# Side-chain swaps in a minibinder for S-(hydroxymethyl)glutathione synthase

This site on bacterial S-(hydroxymethyl)glutathione synthase posed a problem of mixed chemistry. Aromatic and aliphatic side chains lay among acids, bases and exposed backbone, so a binder had to cover greasy surface without stranding polar groups.

Target sequence: MTSVNKGSCLCGVVKFEVVGELESFFLCHCKYCQKDTGSAHAANIFTSKATLTWLNGEDKVKTFNLPNTRHVKNFCSNCSSALPVKVSDSNMIVIPAGSLDTNVSIVPSAHIFTASRAGWDKDLEQVCEFESFPK

Starting binder, a helical design of 67 residues: SSEEEKKQIIEEIKETLEKLLAVANDEEAKLLVMIMEYHVDRQDLSEEEKKEAKKELRMMLKKKLSQ

The predicted pose of the binder on its target:
């Protein structure tokens, strides 16, 4: 059955929904993905079997195109949060997993580009865990 | 980026795609190639280098679909 996946930006001005099947989920560790997110990897969901609809704040969705590339990032102009992109000349939608508010029913298919992994991204499962901020 | 780094990145993309295609059906294979093309477009490569890399990925898809 078709699922309804709802998401938003950090400030809540932009709201969207992706209706359809979520197909693949990749954790990309390449250096561009690290720069793009300010983190260890980009966690992106890919689908060609869904429809992206902006429910609120579409006028606040801005597109960054890295000069001389086809690298495209959608983001909220108010809070900078990453937002879904419909890839040009295709039916493919790329969804930042962290932008979704509803439960994500699929799990990552793979880590990719791990040869570029940041040195601090190694052995994270061995780092101390706290359920909340330690007092 | 050095020419060696560019070649390593493209080879990593191709190796990853090859492994994923080995267990994919035809519909999954088409999506996987689009995903890898998306990642090629994010690299510090010339437009000609991107075109060549994508051509190689499409050849891998054609081979998979003809099986």
């Amino acid at each position: 059955m078709t699922s309804v996946n709802k998401g938003s930006c950090l400030c809540g001005v932009v709201k969207f929904e992706v209706v359809g099947e979520l197909e693949s989920f990749f954790l990309c560790h390449c250096k561009y993905c690290q720069k793009d997110t300010g983190s260890a990897h980009a966690a992106n969901i890919f689908t060609s079997k869904a429809t992206l609809t902006w429910l609120n704040g579409e006028d606040k969705v801005k597109t960054f195109n890295l000069p001389n590339t086809r690298h495209v990032k959608n983001f909220c102009s108010n809070c900078s949060s990453a937002l879904p992109v419909k890839v040009s000349d295709s039916n493919m939608i790329v969804i930042p997993a962290g932008s979704l508010d509803t439960n994500v029913s699929i799990v990552p298919s793979a880590h990719i580009f791990t040869a570029s992994r940041a040195g601090w991204d190694k052995d994270l499962e061995q780092v101390c865990e706290f359920e909340s901020f330690p007092k | 980026s050095s020419e060696e780094e560019k070649k390593q990145i493209i080879e990593e993309i191709k190796e990853t795609l090859e492994k994923l295609l080995a267990v994919a059906n035809d519909e999954e294979a088409k999506l996987l190639v689009m995903i890898m093309e998306y990642h090629v477009d994010r690299q510090d490569l010339s437009e000609e280098e991107k075109k060549e890399a994508k051509k190689e990925l499409r050849m891998m898809l054609k081979k998979k679909l003809s099986q």

Every structure and binding verdict here was computed, not measured. Each trial altered the best design so far, called the parent, and all swaps were in the binder.

## Trial 1: E27D and D41E

With E27D and D41E, the modelled interface was likely better than the parent's. Both sat in helix 2. Shortening E27 gave up a salt bridge to target K49 but removed a close approach to the like-charged target E23. The longer E41 kept the salt bridge to target R70. Less repulsion or better reach may have helped, and both swaps were carried forward.

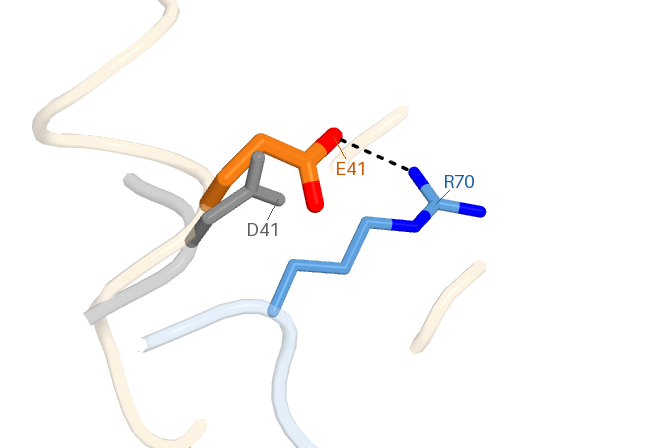
D41E beside target R70, with the old side chain gray, the new one orange and target residues blue. Throughout, dashed lines are the polar contacts of just the one model drawn; some don't hold up in repeat predictions, and the text doesn't count them.

## Trial 2: L20P and L31E

L20P with L31E was expected to weaken binding. L20 in helix 1 had rested on target F26, and L31 in helix 2 against target E23. The variant could not be placed reliably. Proline may have disturbed the helix, or the new acid may have repelled target E23. The parent stayed.

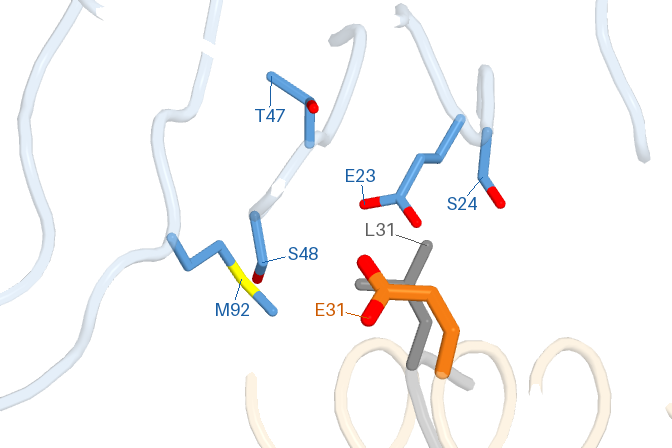
L31E with target E23, S24, T47, S48 and M92.

## Trial 3: Q8I and D27L

For Q8I with D27L, the predicted call was far worse. Q8 in helix 1 had only grazed target A115, as D27 had target K49. Such faint contacts did not explain the drop, and no dependable bound arrangement emerged. Neither swap was kept.

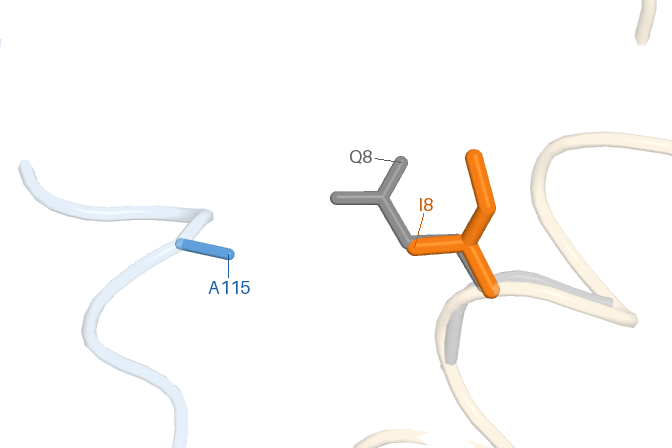
Q8I near target A115.

## Trial 4: E41K and K50D

Modelling E41K with K50D suggested poorer binding. K41 made a backbone-to-backbone hydrogen bond with target R70, but the salt bridge was gone. Position 50 in helix 3, which had brushed target N68, T69 and R70, now brushed only the arginine. The charge reversal at 41 was a plausible cost, and the parent stood.

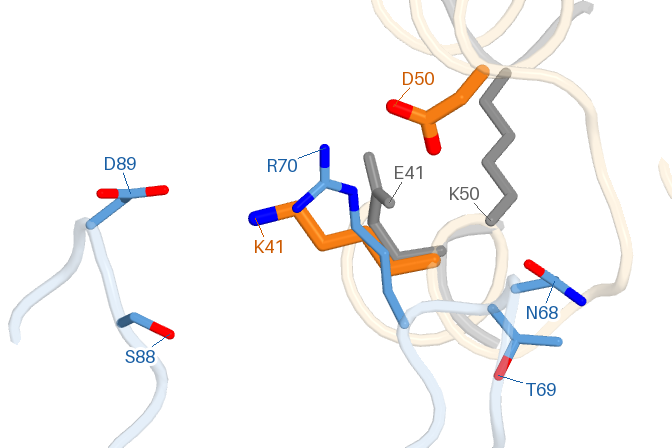
E41K and K50D with target N68, T69, R70, S88 and D89.

## Trial 5: E12M and I35W

The computed interface for E12M with I35W was likely far worse than the parent's. E12 in helix 1 had hydrogen-bonded to the backbone of target F113, T114 and A115, while I35 in helix 2 lay against target F26 and F46. The new placement was uncertain, but methionine could not replace those bonds, and tryptophan may have been too bulky. Both were discarded.

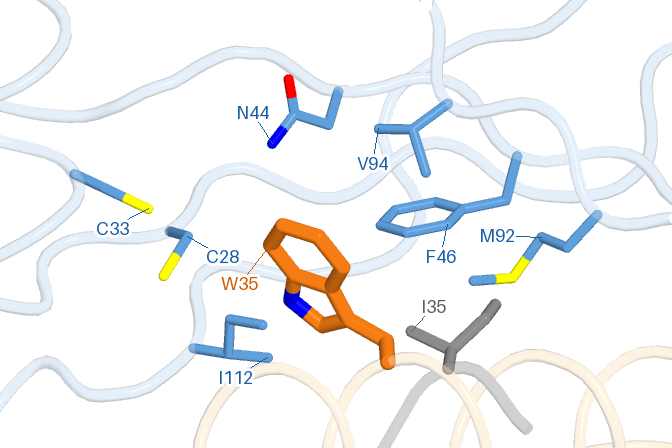
I35W among target C28, N44, F46, M92, V94 and I112.

## Trial 6: M34Q and H39E

M34Q with H39E, both in helix 2, was expected to improve binding. Q34 still leaned on target M92. E39 kept the histidine's contacts with target I112 and F113 but not C28 and F46. Elsewhere, binder E12 added a hydrogen bond to target T114 and binder M36 reached target F26, while binder R42 lost its salt bridge to target D36. The gain may have come from this wider resettling. The variant became the parent.

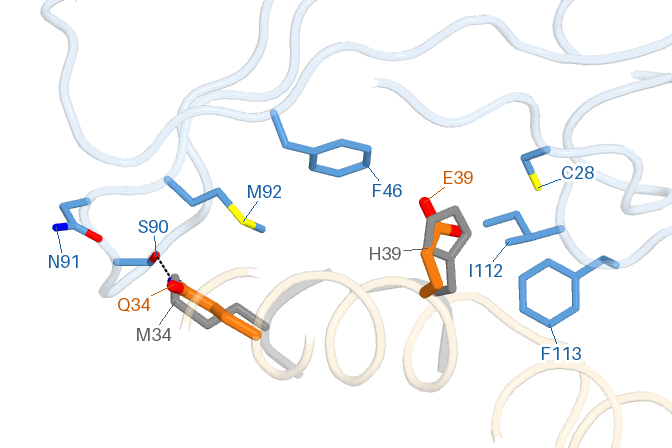
H39E and M34Q with target C28, F46, M92, I112 and F113.

## Trial 7: Q34S and R42V

The prediction for Q34S with R42V was far worse. S34 scarcely reached target M92, and V42 in helix 2 touched target H71 without the arginine's hydrogen bond. Binder M36 left target F26, and binder E47 lost its salt bridge to target R70. The shorter side chains may have loosened the fit, and neither was retained.

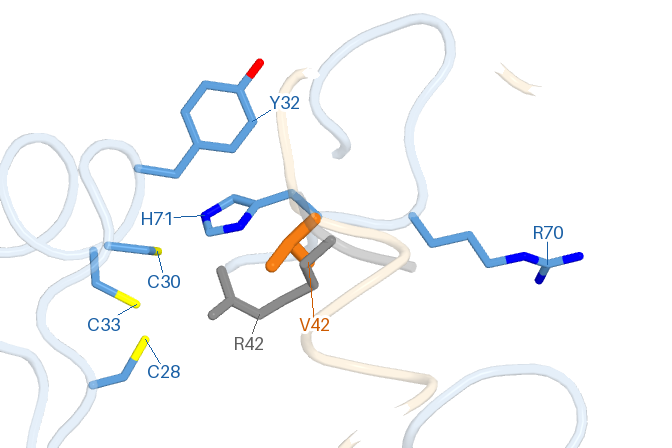
R42V with target C28, C30, Y32, C33, R70 and H71.

## Trial 8: L31Y and M36I

Evaluating L31Y with M36I suggested much poorer binding. These helix 2 positions had contacted target E23 and F26, respectively. With no trustworthy model of the complex, crowding by tyrosine or a poor fit of branched isoleucine remained guesses. The parent was unchanged.

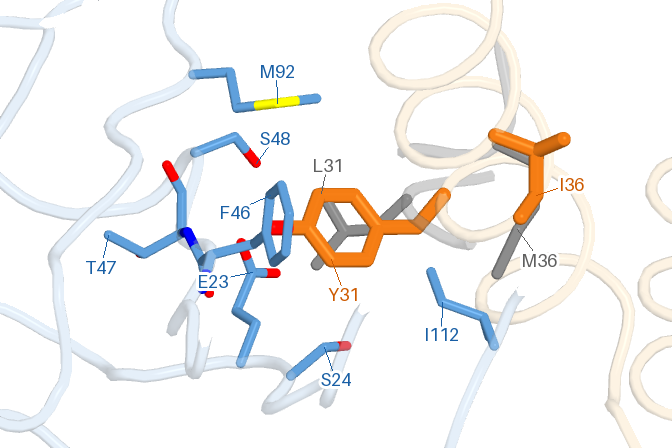
L31Y and M36I with target E23, S24, F46, M92 and I112.

## Trial 9: I13W and E47Y

With I13W and E47Y, the modelled interface likely fell far below the parent's. In helix 1, W13 kept contact with target F113 but lost target I112. In helix 3, Y47 found no steady partner, and the salt bridges from binder positions 47 and 41 to target R70 both vanished. Losing that charge pairing probably contributed. The pair was dropped.

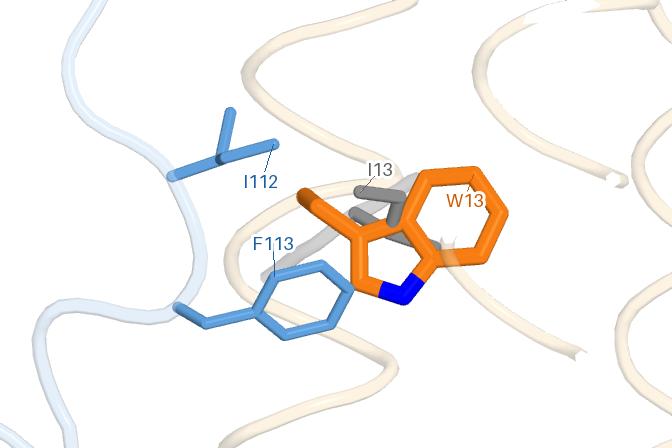
I13W beside target I112 and F113.

## Trial 10: L31Q and R42L

L31Q with R42L was expected to weaken binding greatly. Q31 gained hydrogen bonds to target E23 and S24, while L42 lay against target Y32 and H71 but lost the hydrogen bond to the latter. Binder Q34 and M36 came away from target M92 and F26. The new bonds apparently did not offset these losses, so the parent stayed.

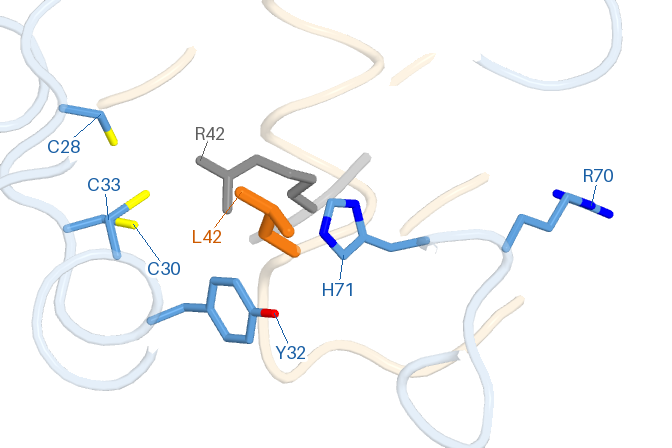
R42L with target C28, C30, Y32, C33, R70 and H71.

## Trial 11: Q34V and E41I

For Q34V with E41I, the computed call was far worse. Q34 had rested on target M92, and E41 had paired with target R70. The variant had no reliable placement. Removing the acid, or adding two β-branched residues to one helix, could have been responsible. Neither swap survived.

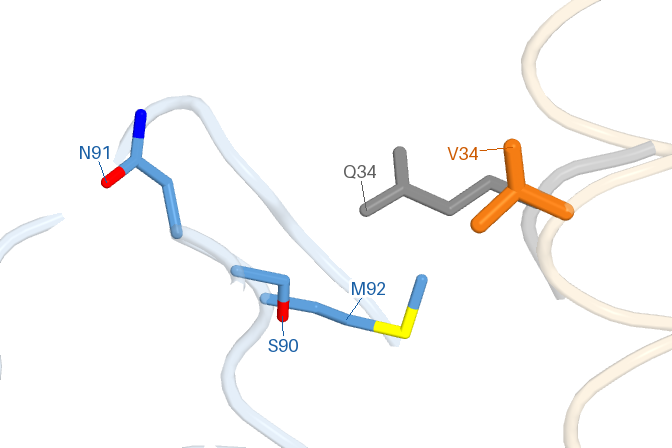
Q34V near target S90, N91 and M92.

## Trial 12: E12I and R42Y

Modelling E12I with R42Y pointed to much poorer binding. I12 still touched target F113 but lost every hydrogen bond to target F113, T114 and A115. Y42 kept a hydrogen bond to target H71, added one to target D36 and reached target Y32 and C33. Binder E41, however, lost its salt bridge. The lost polar pairings may have outweighed the tyrosine's gains, and the parent held.

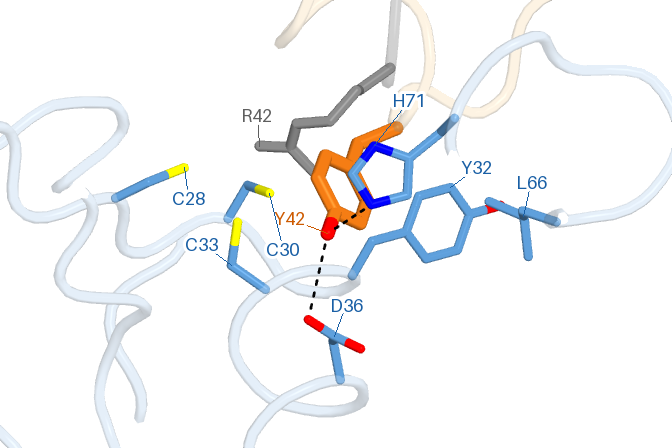
R42Y among target Y32, C33, D36, L66 and H71.

## Trial 13: Q34E and Q43S

The predicted interface for Q34E with Q43S was likely better than the parent's. E34 stayed on target M92 and added a hydrogen bond to target S90. In the loop after helix 2, the smaller S43 preserved contacts with target C30 and F113. Binder E12 and M36 both reached target I112, although E12 gave up its bonds to the backbone of target F113 and A115. The new bond or the shifted packing may have helped, and both swaps were carried forward.

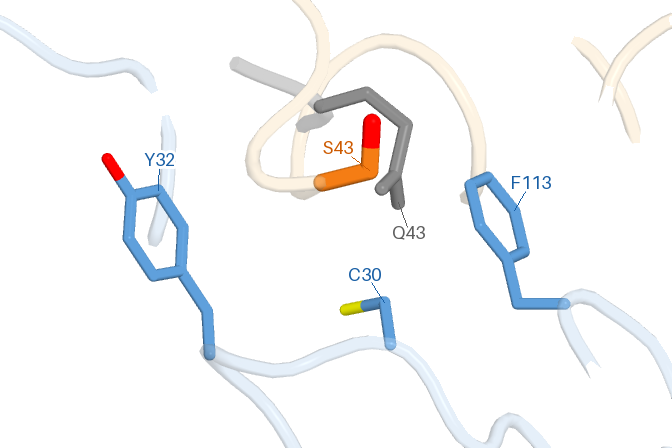
Q43S with target C30, Y32 and F113.

## Trial 14: I35V and M36Y

I35V with M36Y was expected to weaken binding. V35 still met target F26 and F46, whereas Y36 kept target I112 but lost F26. Binder E5 also lost its salt bridge to target K31 and its hydrogen bond to target S116. Thinner cover of the aromatic patch was one possible cause. The parent remained.

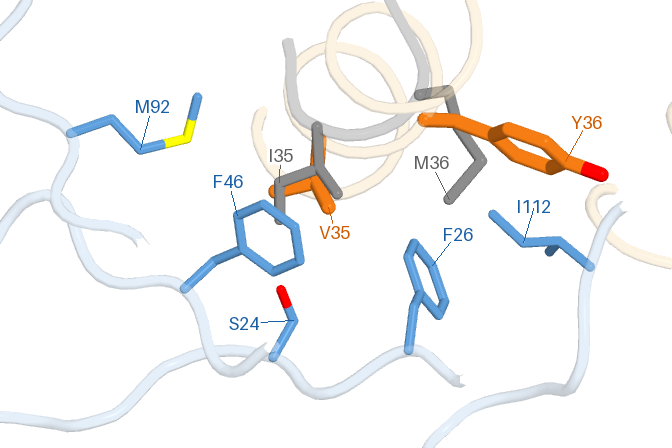
I35V and M36Y with target S24, F26, F46, M92 and I112.

## Trial 15: E5G and R42L

The predicted call on E5G with R42L was worse. Glycine in helix 1 gave up the contacts with target K31, A115 and S116. L42 kept its packing and backbone hydrogen bond with target H71, but not the arginine's bond to the backbone of target V72. Either loss could have mattered, and both swaps were set aside.

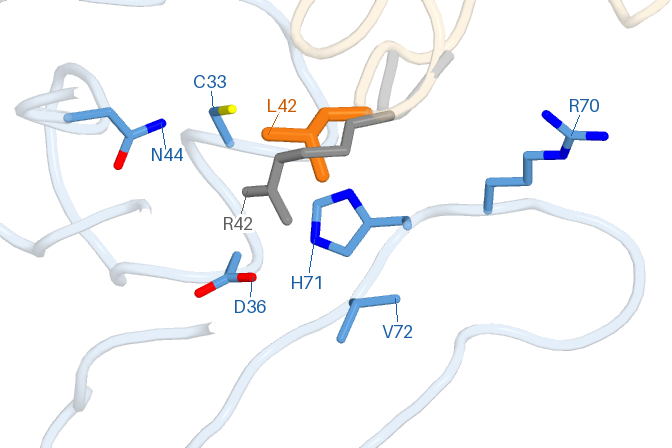
R42L with target C33, D36, N44, R70, H71 and V72.

## Trial 16: I13M and T16F

Modelling I13M with T16F, both in helix 1, suggested far poorer binding. T16 had only skimmed target A110, H111 and I112, whereas F16 pressed on target F26, A110 and I112. Yet M13 lost target F113, and binder E12 lost packing on target I112 and F113 and its bond to the backbone of target T114. The ring may have propped the helix away. The parent was kept.

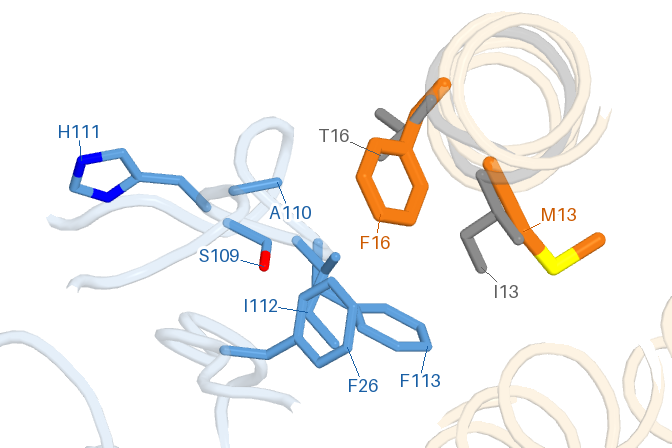
T16F and I13M with target F26, A110, H111, I112 and F113.

## The resulting design

The best design came from trial 13 and carried E27D, M34E, H39E, D41E and Q43S. It was predicted to bind far better than the start, with a confidently modelled interface.

Final sequence: SSEEEKKQIIEEIKETLEKLLAVANDDEAKLLVEIMEYEVERSDLSEEEKKEAKKELRMMLKKKLSQ

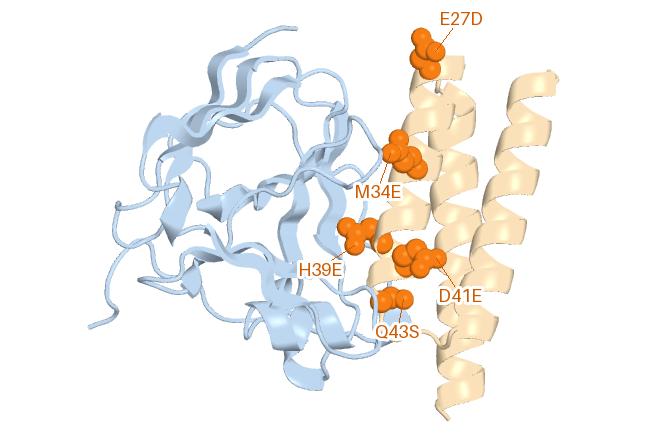
The final complex, with the target pale blue, the binder pale orange and side chains that differ from the start as orange spheres.

## What this target wanted from a binder

Because swaps came in pairs, preferences at single positions remained inferences. The predictions favored a hydrophobic center of mostly medium-sized side chains. Binder L20, L32, I35 and M36 covered target F26, binder I35 and Y38 covered target F46, and binder I9, I13 and L45 met target F113.

Around that center, they favored acids with specific partners: E41 and E47 for target R70, E12 for target T114, E5 for target K31 and E34 for target S90. The favored binder also had arginine at 42 bonding to target H71 and V72, glutamate at 39, a short acid at 27 and a small polar residue at 43.

The predictions disfavored pairs that stripped or reversed those charges, replaced R42, put proline in helix 1, or added aromatic bulk at binder positions 13, 16, 31, 35 or 36. New local contacts often came with losses elsewhere, and were not enough on their own to improve predicted binding.